Side-chain swaps in a minibinder against dienelactone hydrolase

The target was dienelactone hydrolase from Actinomycetes.

Target sequence: MHPPDLFAVHPFARLDDGQAHAEKIGLDDLLEQGVRAADTLPDEMVYAGWSLGVIPAQTLAQTRPRARGALLLEACLPAAEWPQELPVQIHGMDADPFFAGEGDLDAARTLVASAKHGELCLYPGDRHLFADAGLPFFDAQASALLMRRALDFLGRTAP

Starting binder sequence: MRRRIRVDPDVTFEDIKDRLPEETRGLYEFAFELARELGAPDAEFDEDGLWFYIDGDFVLILPFP

Co-folded model of the target and the binder:
Amino acid sequence: MHPPDLFAVHPFARLDDGQAHAEKIGLDDLLEQGVRAADTLPDEMVYAGWSLGVIPAQTLAQTRPRARGALLLEACLPAAEWPQELPVQIHGMDADPFFAGEGDLDAARTLVASAKHGELCLYPGDRHLFADAGLPFFDAQASALLMRRALDFLGRTAP
Amino acid sequence: MRRRIRVDPDVTFEDIKDRLPEETRGLYEFAFELARELGAPDAEFDEDGLWFYIDGDFVLILPFP
């Protein structure tokens, strides 16, 4: 079963044509690349992902027994069961048409409700990739707050 | 095959930015600053932009542009 199109990249919304199949295989490749990269790294890690990078990051965090946490930026996959003791911090703008308008915010609320150490950080606005200073969607105030909150989170999950 | 870029502790983002994809360069800058605040100067970058390793503390996975 395919996850819903939670990242605003949505070629997989079309069923059963050759393009949809090839694009689905591309997302599976992204996950496999992330897993292979993680296999070259220590086991006790916080897995962080931005937008499409949330696919491997969240998957690694919830399946690796030595994971120390997840930092999910501007996306969130549905999670059937989140490991209760695993810290997670999720960030996004409350009117971002991708994060809020395509189901990631709903998934984030459900995930955090099931997590003992879950935190959903919402920012007012409708921008996607608001921490990228090279993009027109940059929001300096939200970006600075995101940095501060991420540093606090990573400090709490340090060994 | 992807290549990791190892960064010495005294390197600034300006010293490495031209090796990074232009499309997501600002997100790499954010990740670099996050790593510097944590005191983890050995950052590993993939030129495809899919993940970012910070010296045993976390791995950041960015979308490939």

All structures and binding effects described here came from computation, not measurement.

The outcome of the first variant, L27I with F30Y, was a large predicted loss of binding. In the starting design, which served as the reference, the binder's second helix set Leu27 against target Trp50 and Asp132, and Phe30 against target Trp50, Ala131, Leu146 and Met147. The variant could not be placed reliably, so the effects of the branched isoleucine and the added hydroxyl could not be separated.

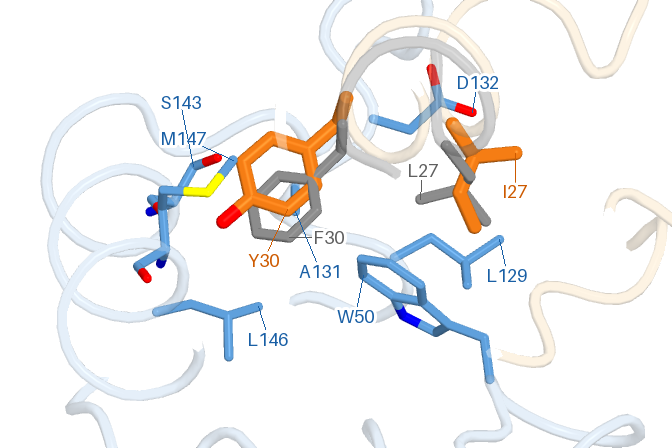
L27I and F30Y laid onto the earlier pose near target Trp50, Asp132 and Met147, with old side chains gray, new ones orange and target residues blue. Dashes in these pictures mark polar contacts in a single prediction; only those that persist from model to model count as bonds in the text.

The combination of F30Y, L34F and D57E was predicted to be strongly affinity-reducing. Binder Leu34 had rested on a nonpolar helical face formed by target Met147, Ala150, Leu151 and Leu154, while the loop residue Asp57 had paired its backbone with target Val46. No dependable pose emerged. Enlarging two neighbouring helix residues may have crowded the interface.

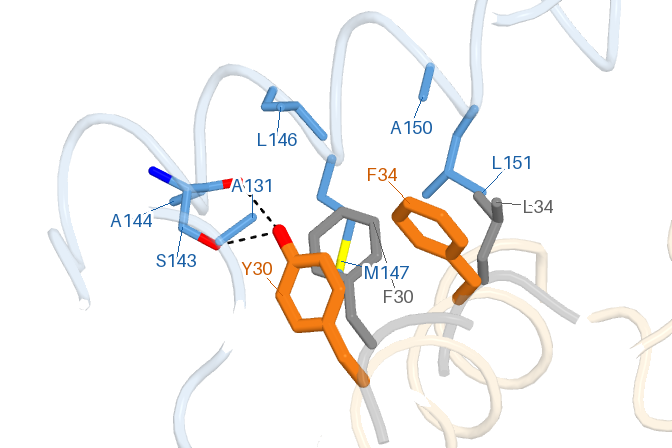
F30Y and L34F beside target Leu146, Met147, Ala150 and Leu151.

With R2I, the binder's modelled hold was neither tighter nor looser. Neither arginine nor isoleucine at this first-strand position touched the target consistently, and the reference stood.

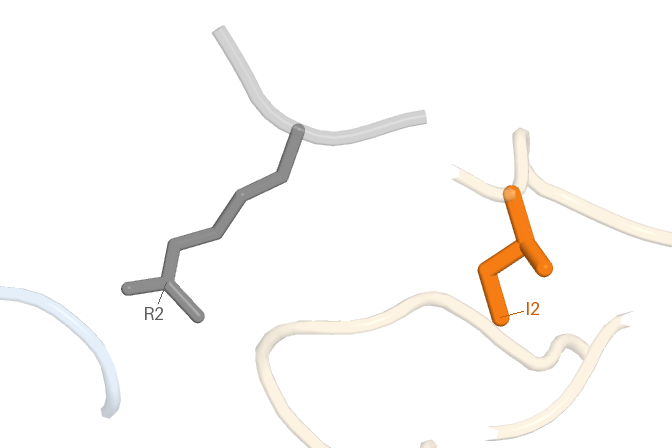
R2I, with the old binder laid onto the new pose and no target residue close enough to draw.

The outcome of L60T with P63L was no real change in predicted binding. In the binder's fourth strand, Leu60 had lain against target Ala48, whereas Thr60 met target Leu41 and Met45 and formed backbone hydrogen bonds with Val46 and Ala48. That had been the role of binder Val59, suggesting that the strand could slide along its partner. Binder Leu63 reached target Trp50, which proline had only grazed, but neither swap was kept.

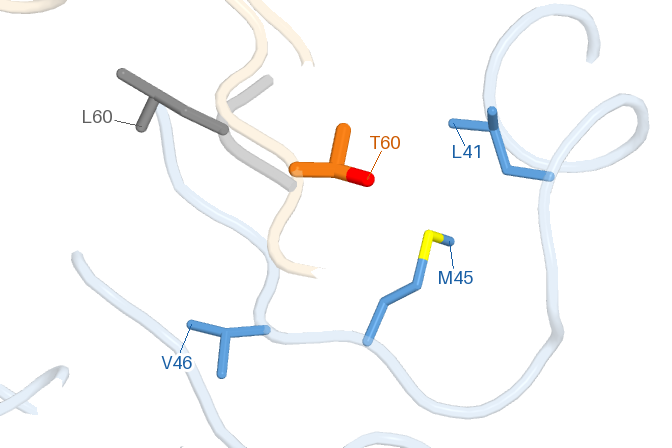
L60T near target Leu41, Met45 and Val46, with the old binder laid onto the new pose.

L60Q was predicted to be affinity-enhancing. Binder Gln60 exchanged leucine's contact with target Ala48 for both packing and a hydrogen bond with Trp50, and the backbone of binder Gly56 gained a hydrogen bond to target Arg68. A long side chain with a polar tip apparently suited this spot beside the indole ring. This variant became the reference.

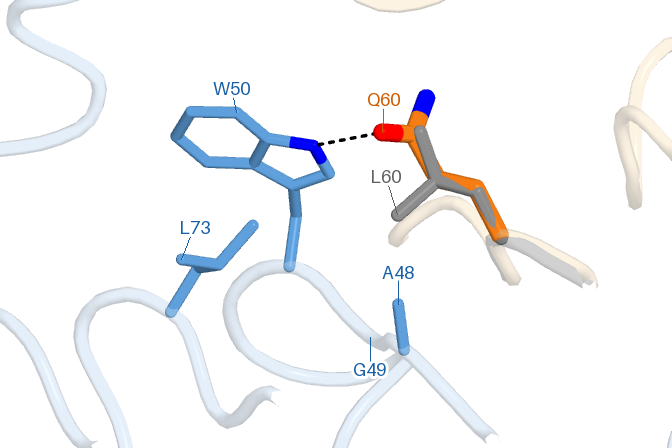
L60Q beside target Ala48, Gly49 and Trp50.

Under G26D, L34F and D57T together, the modelled hold became far looser. Binder Gly26 had lain just off the target loop around Asp132, Leu34 against the target helix, and Asp57 in backbone contact with target Val46 and Arg68. The complex could not be modelled with confidence. Charge repulsion from target Asp132 or the bulk of binder Phe34 could have contributed, though neither was tested alone.

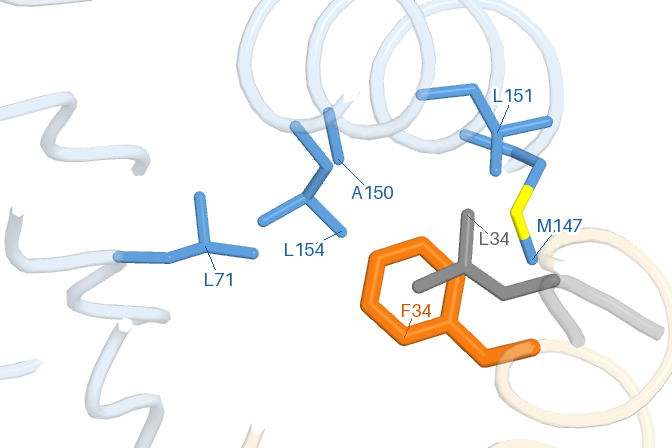
L34F among target Met147, Ala150, Leu151 and Leu154.

The outcome of F58R was a predicted loss of binding. Binder Phe58 had covered target Val46 and Leu154, whereas arginine only brushed Val46. The binder moved, losing the backbone pairing of its Asp57 and the contacts of its Val59 with target Leu41 and Met45. New contacts from binder Trp51 and Phe64 did not compensate, probably because a charged group was a poor cover for that nonpolar patch.

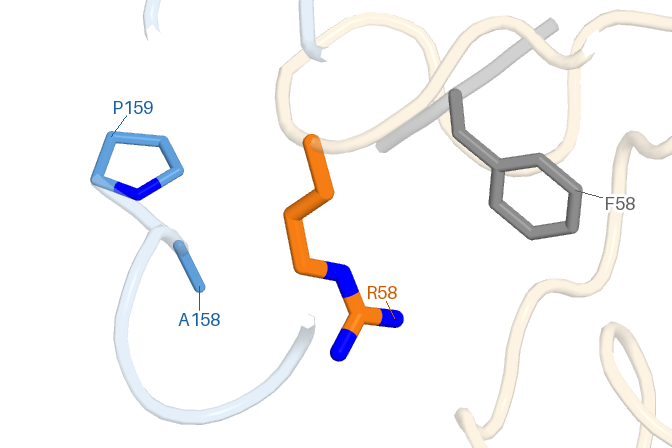
F58R near target Ala158 and Pro159, with the old binder laid onto the new pose.

The set of D57P, F58R and Q60L was predicted to enhance affinity. The binder's fourth strand slid by one residue. Its Pro57, lacking an amide hydrogen, no longer paired with target Val46; Arg58 took over that pairing and lay along target Pro42, Met45 and Pro159. Binder Val59 now covered target Val46 and Leu154. The restored Leu60 gave up glutamine's bond to target Trp50, settled among Ala38, Leu41, Met45 and Tyr47, and paired with the Val46 and Ala48 backbone.

Arginine was therefore plausibly acceptable here because another residue covered the nonpolar patch. No single swap could be credited, and all three passed into the new reference.

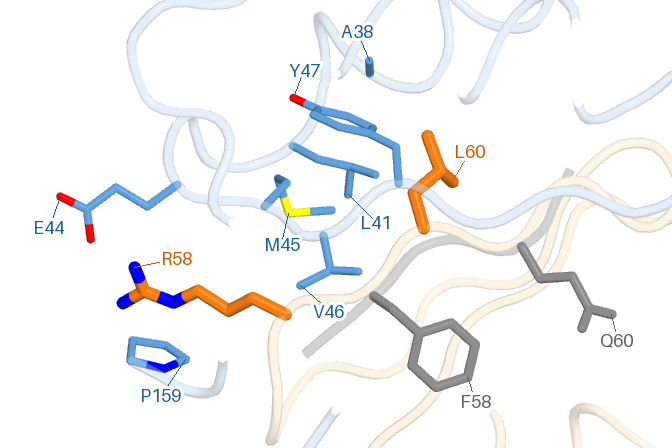
Q60L and F58R near target Leu41, Met45, Tyr47 and Pro159, with the old binder laid onto the new pose.

With Y53W, L60V and P65L, the modelled hold was looser. In the binder's third strand, Tyr53 had touched target Leu41, Pro42 and Met45, but tryptophan made no lasting contact. The shorter Val60 kept its backbone pairing yet no longer reached target Ala38, and the terminal Leu65 lost proline's slight contact. Thinner coverage around target Leu41 was a likely cause.

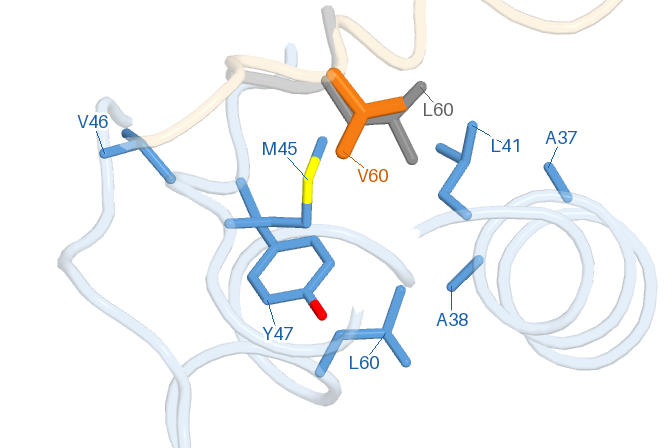
L60V beside target Ala38, Leu41, Met45 and Tyr47.

The outcome of R2L, E37L and L60Y was a loss of predicted binding. Binder position 2 stayed clear of the target, and Leu37 added target Met147 to glutamate's contact with Leu151. Binder Tyr60 retained the backbone pairing and reached target Ala37 and Leu60, but left Met45. The contacts did not clearly explain the loss, although tyrosine may have fitted the pocket less well.

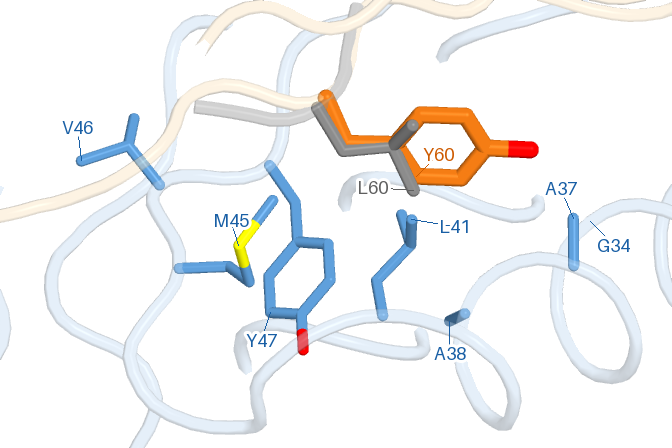
L60Y beside target Ala37, Ala38, Leu41 and Tyr47.

G39R with P63F was scored as affinity-enhancing in the prediction. Binder loop position 39 had no stable target contact before or after. Binder Phe63 lay against target Trp50, which proline had scarcely reached, and binder Arg2 gained a hydrogen bond to target Thr40. Aromatic packing was an attractive explanation, but the swaps were not separated. Both were carried forward in the new reference.

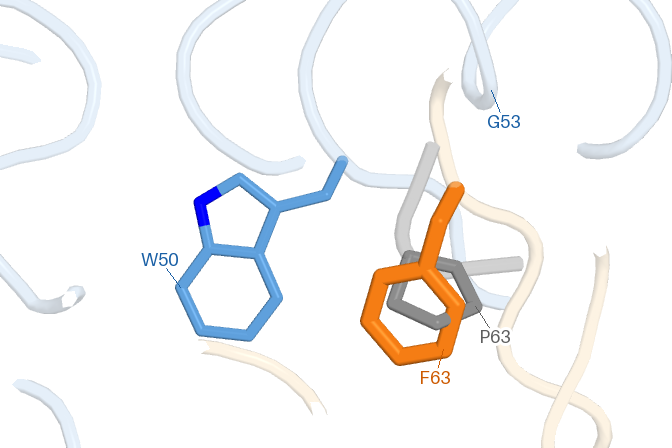
P63F beside target Trp50 and Gly53.

After L62N, the modelled hold was essentially unchanged. Like leucine, binder Asn62 paired its backbone with target Ala48 and Trp50 and touched Gly53 and Pro56. It lost target Ala57, while binder Phe64 gained target Ser51 and Leu129. The backbone seemed to matter more here than the side chain, and the reference was retained.

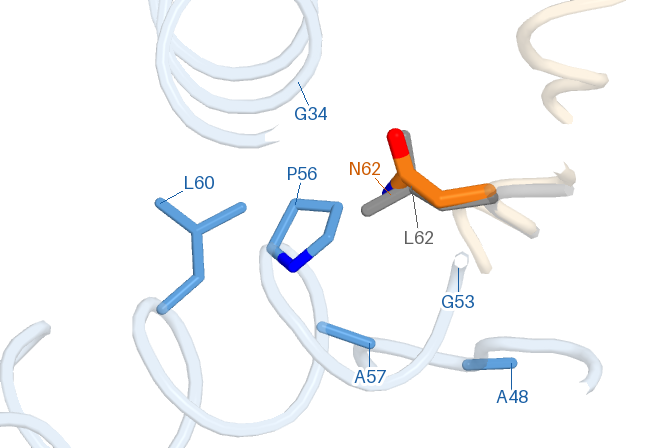
L62N beside target Ala48, Gly53, Pro56 and Ala57.

The outcome of L38N was a large predicted loss of binding. Leu38, in the binder's second helix, had rested against target Leu151 and Leu154, which asparagine hardly reached. The binder repositioned, its Arg58 leaving target Pro42 and Met45 and its Arg2 losing target Thr40. This single swap suggested that nonpolar contact at the helix helped to fix the whole arrangement.

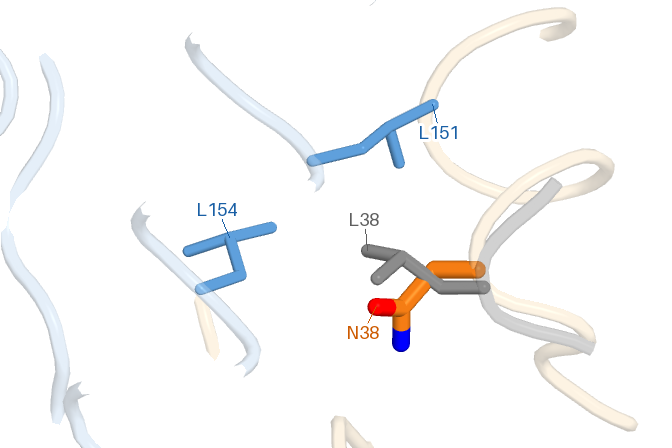
L38N beside target Leu151 and Leu154.

E37F with I61Y was predicted to reduce affinity. Binder Phe37 added target Met147 to the existing Leu151 contact. Ile61 had sat over target Ala48, but Tyr61 moved to Leu41 and Met45 and took up the backbone pairing with Val46 and Ala48. Binder Leu38 lost target Leu154, and binder Tyr53 lost target Leu41. The ring may have been too large for isoleucine's place, displacing the strand.

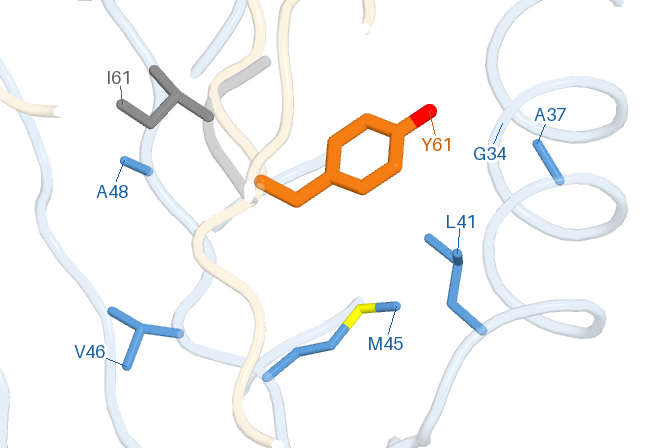
I61Y near target Leu41, Met45, Val46 and Ala48.

With F30M, V59M and F64M, the modelled hold was much looser. Binder Met30 kept most of phenylalanine's partners but lost target Leu146, and position 64 remained peripheral. Binder Met59 left the patch of target Val46 and Leu154 to Leu60 and displaced Arg58 from target Pro42 and Met45. Flexible methionines may have defined the fit less well than the ring and branched side chain they replaced.

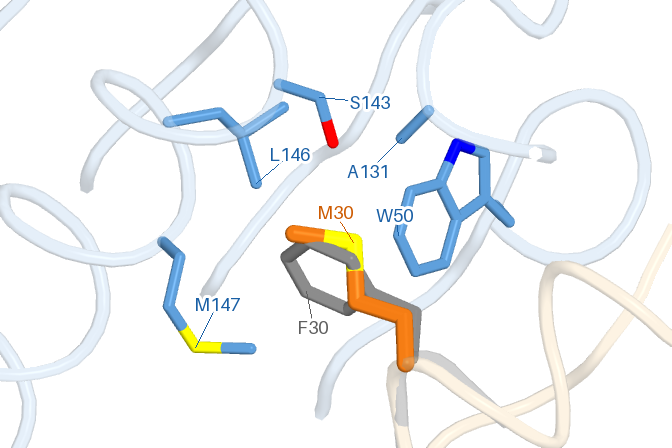
F30M among target Trp50, Ala131, Leu146 and Met147.

The outcome of F30Y, L50M and L60Q was weaker predicted binding. Binder Tyr30 kept phenylalanine's contacts and added hydrogen bonds to the backbone of target Ser143 and Met147, so tyrosine could be accommodated. Binder Met50 reached target Leu30 and Gln33, where leucine had only skimmed Gln33. Binder Gln60, however, retained only its pairing with target Val46 as the strand slipped. Glutamine had helped when facing target Trp50, but probably did not suit the nonpolar pocket that position 60 had since entered.

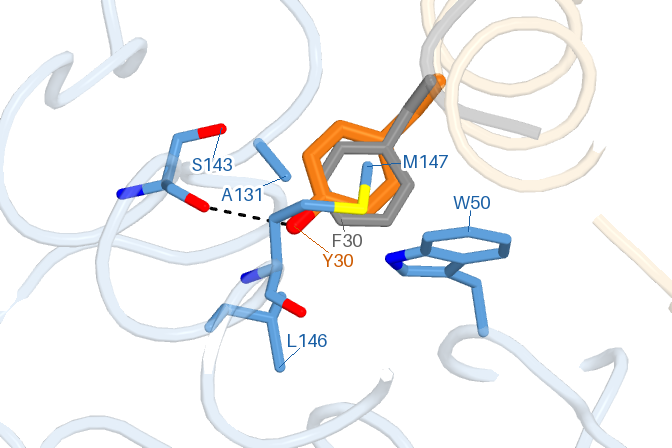
F30Y among target Trp50, Ser143, Leu146 and Met147.

R58E with L60F was affinity-reducing in the model. Binder Glu58 lost arginine's backbone pairing and its contacts with target Pro42 and Met45, touching Leu154 instead. Binder Phe60 left the pocket for target Val46 and Leu154, and binder Leu62 lost its backbone bond to target Trp50. Either the charge reversal or the larger ring could have unsettled the strand.

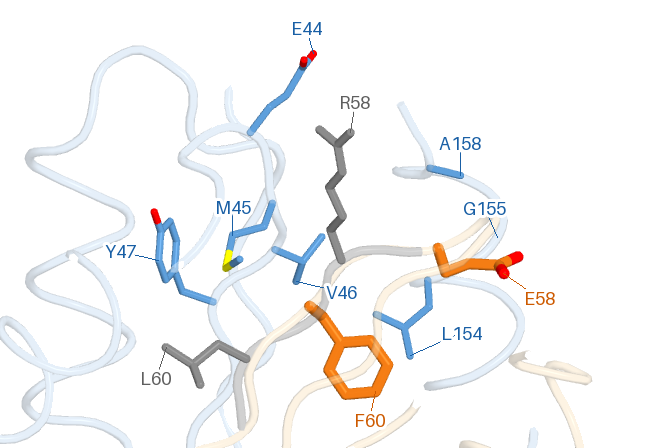
L60F and R58E near target Glu44, Met45, Val46 and Leu154.

The best design was thus the reference established by G39R and P63F, which also carried D57P and F58R, with position 60 returned to leucine. It had a confidently modelled interface and was predicted to bind far better than the starting design.

Final binder sequence: MRRRIRVDPDVTFEDIKDRLPEETRGLYEFAFELARELRAPDAEFDEDGLWFYIDGPRVLILFFP

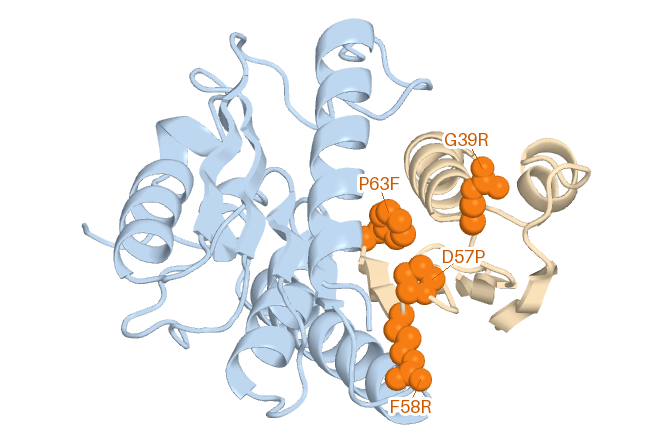
The final complex, with the target pale blue, the binder pale orange and side chains differing from the start as orange spheres.

Overall, the predictions favored a binder that paired a strand with the target backbone at Val46, Ala48 and Trp50 and laid a nonpolar helix face alongside. On that helix, they favored Leu27 and Phe30 near target Trp50, and Leu34 and Leu38 against the target surface from Met147 to Leu154. On the strand, they favored Arg58 along target Pro42 and Met45, Val59 over target Val46 and Leu154, Leu60 in the pocket by target Leu41 and Tyr47, and Ile61 over target Ala48. Binder Tyr53 and Phe63 supplied flanking aromatic contacts, while position 62 tolerated a polar side chain.

The predictions disfavored a small polar residue at binder position 38 and a charged one facing the target's Val46 and Leu154 patch. Variants with aromatic residues at binder positions 34, 60 or 61 also fared worse, though always alongside other swaps. Because the strand slid so readily, the side chain favored at each position depended on which part of the target it faced.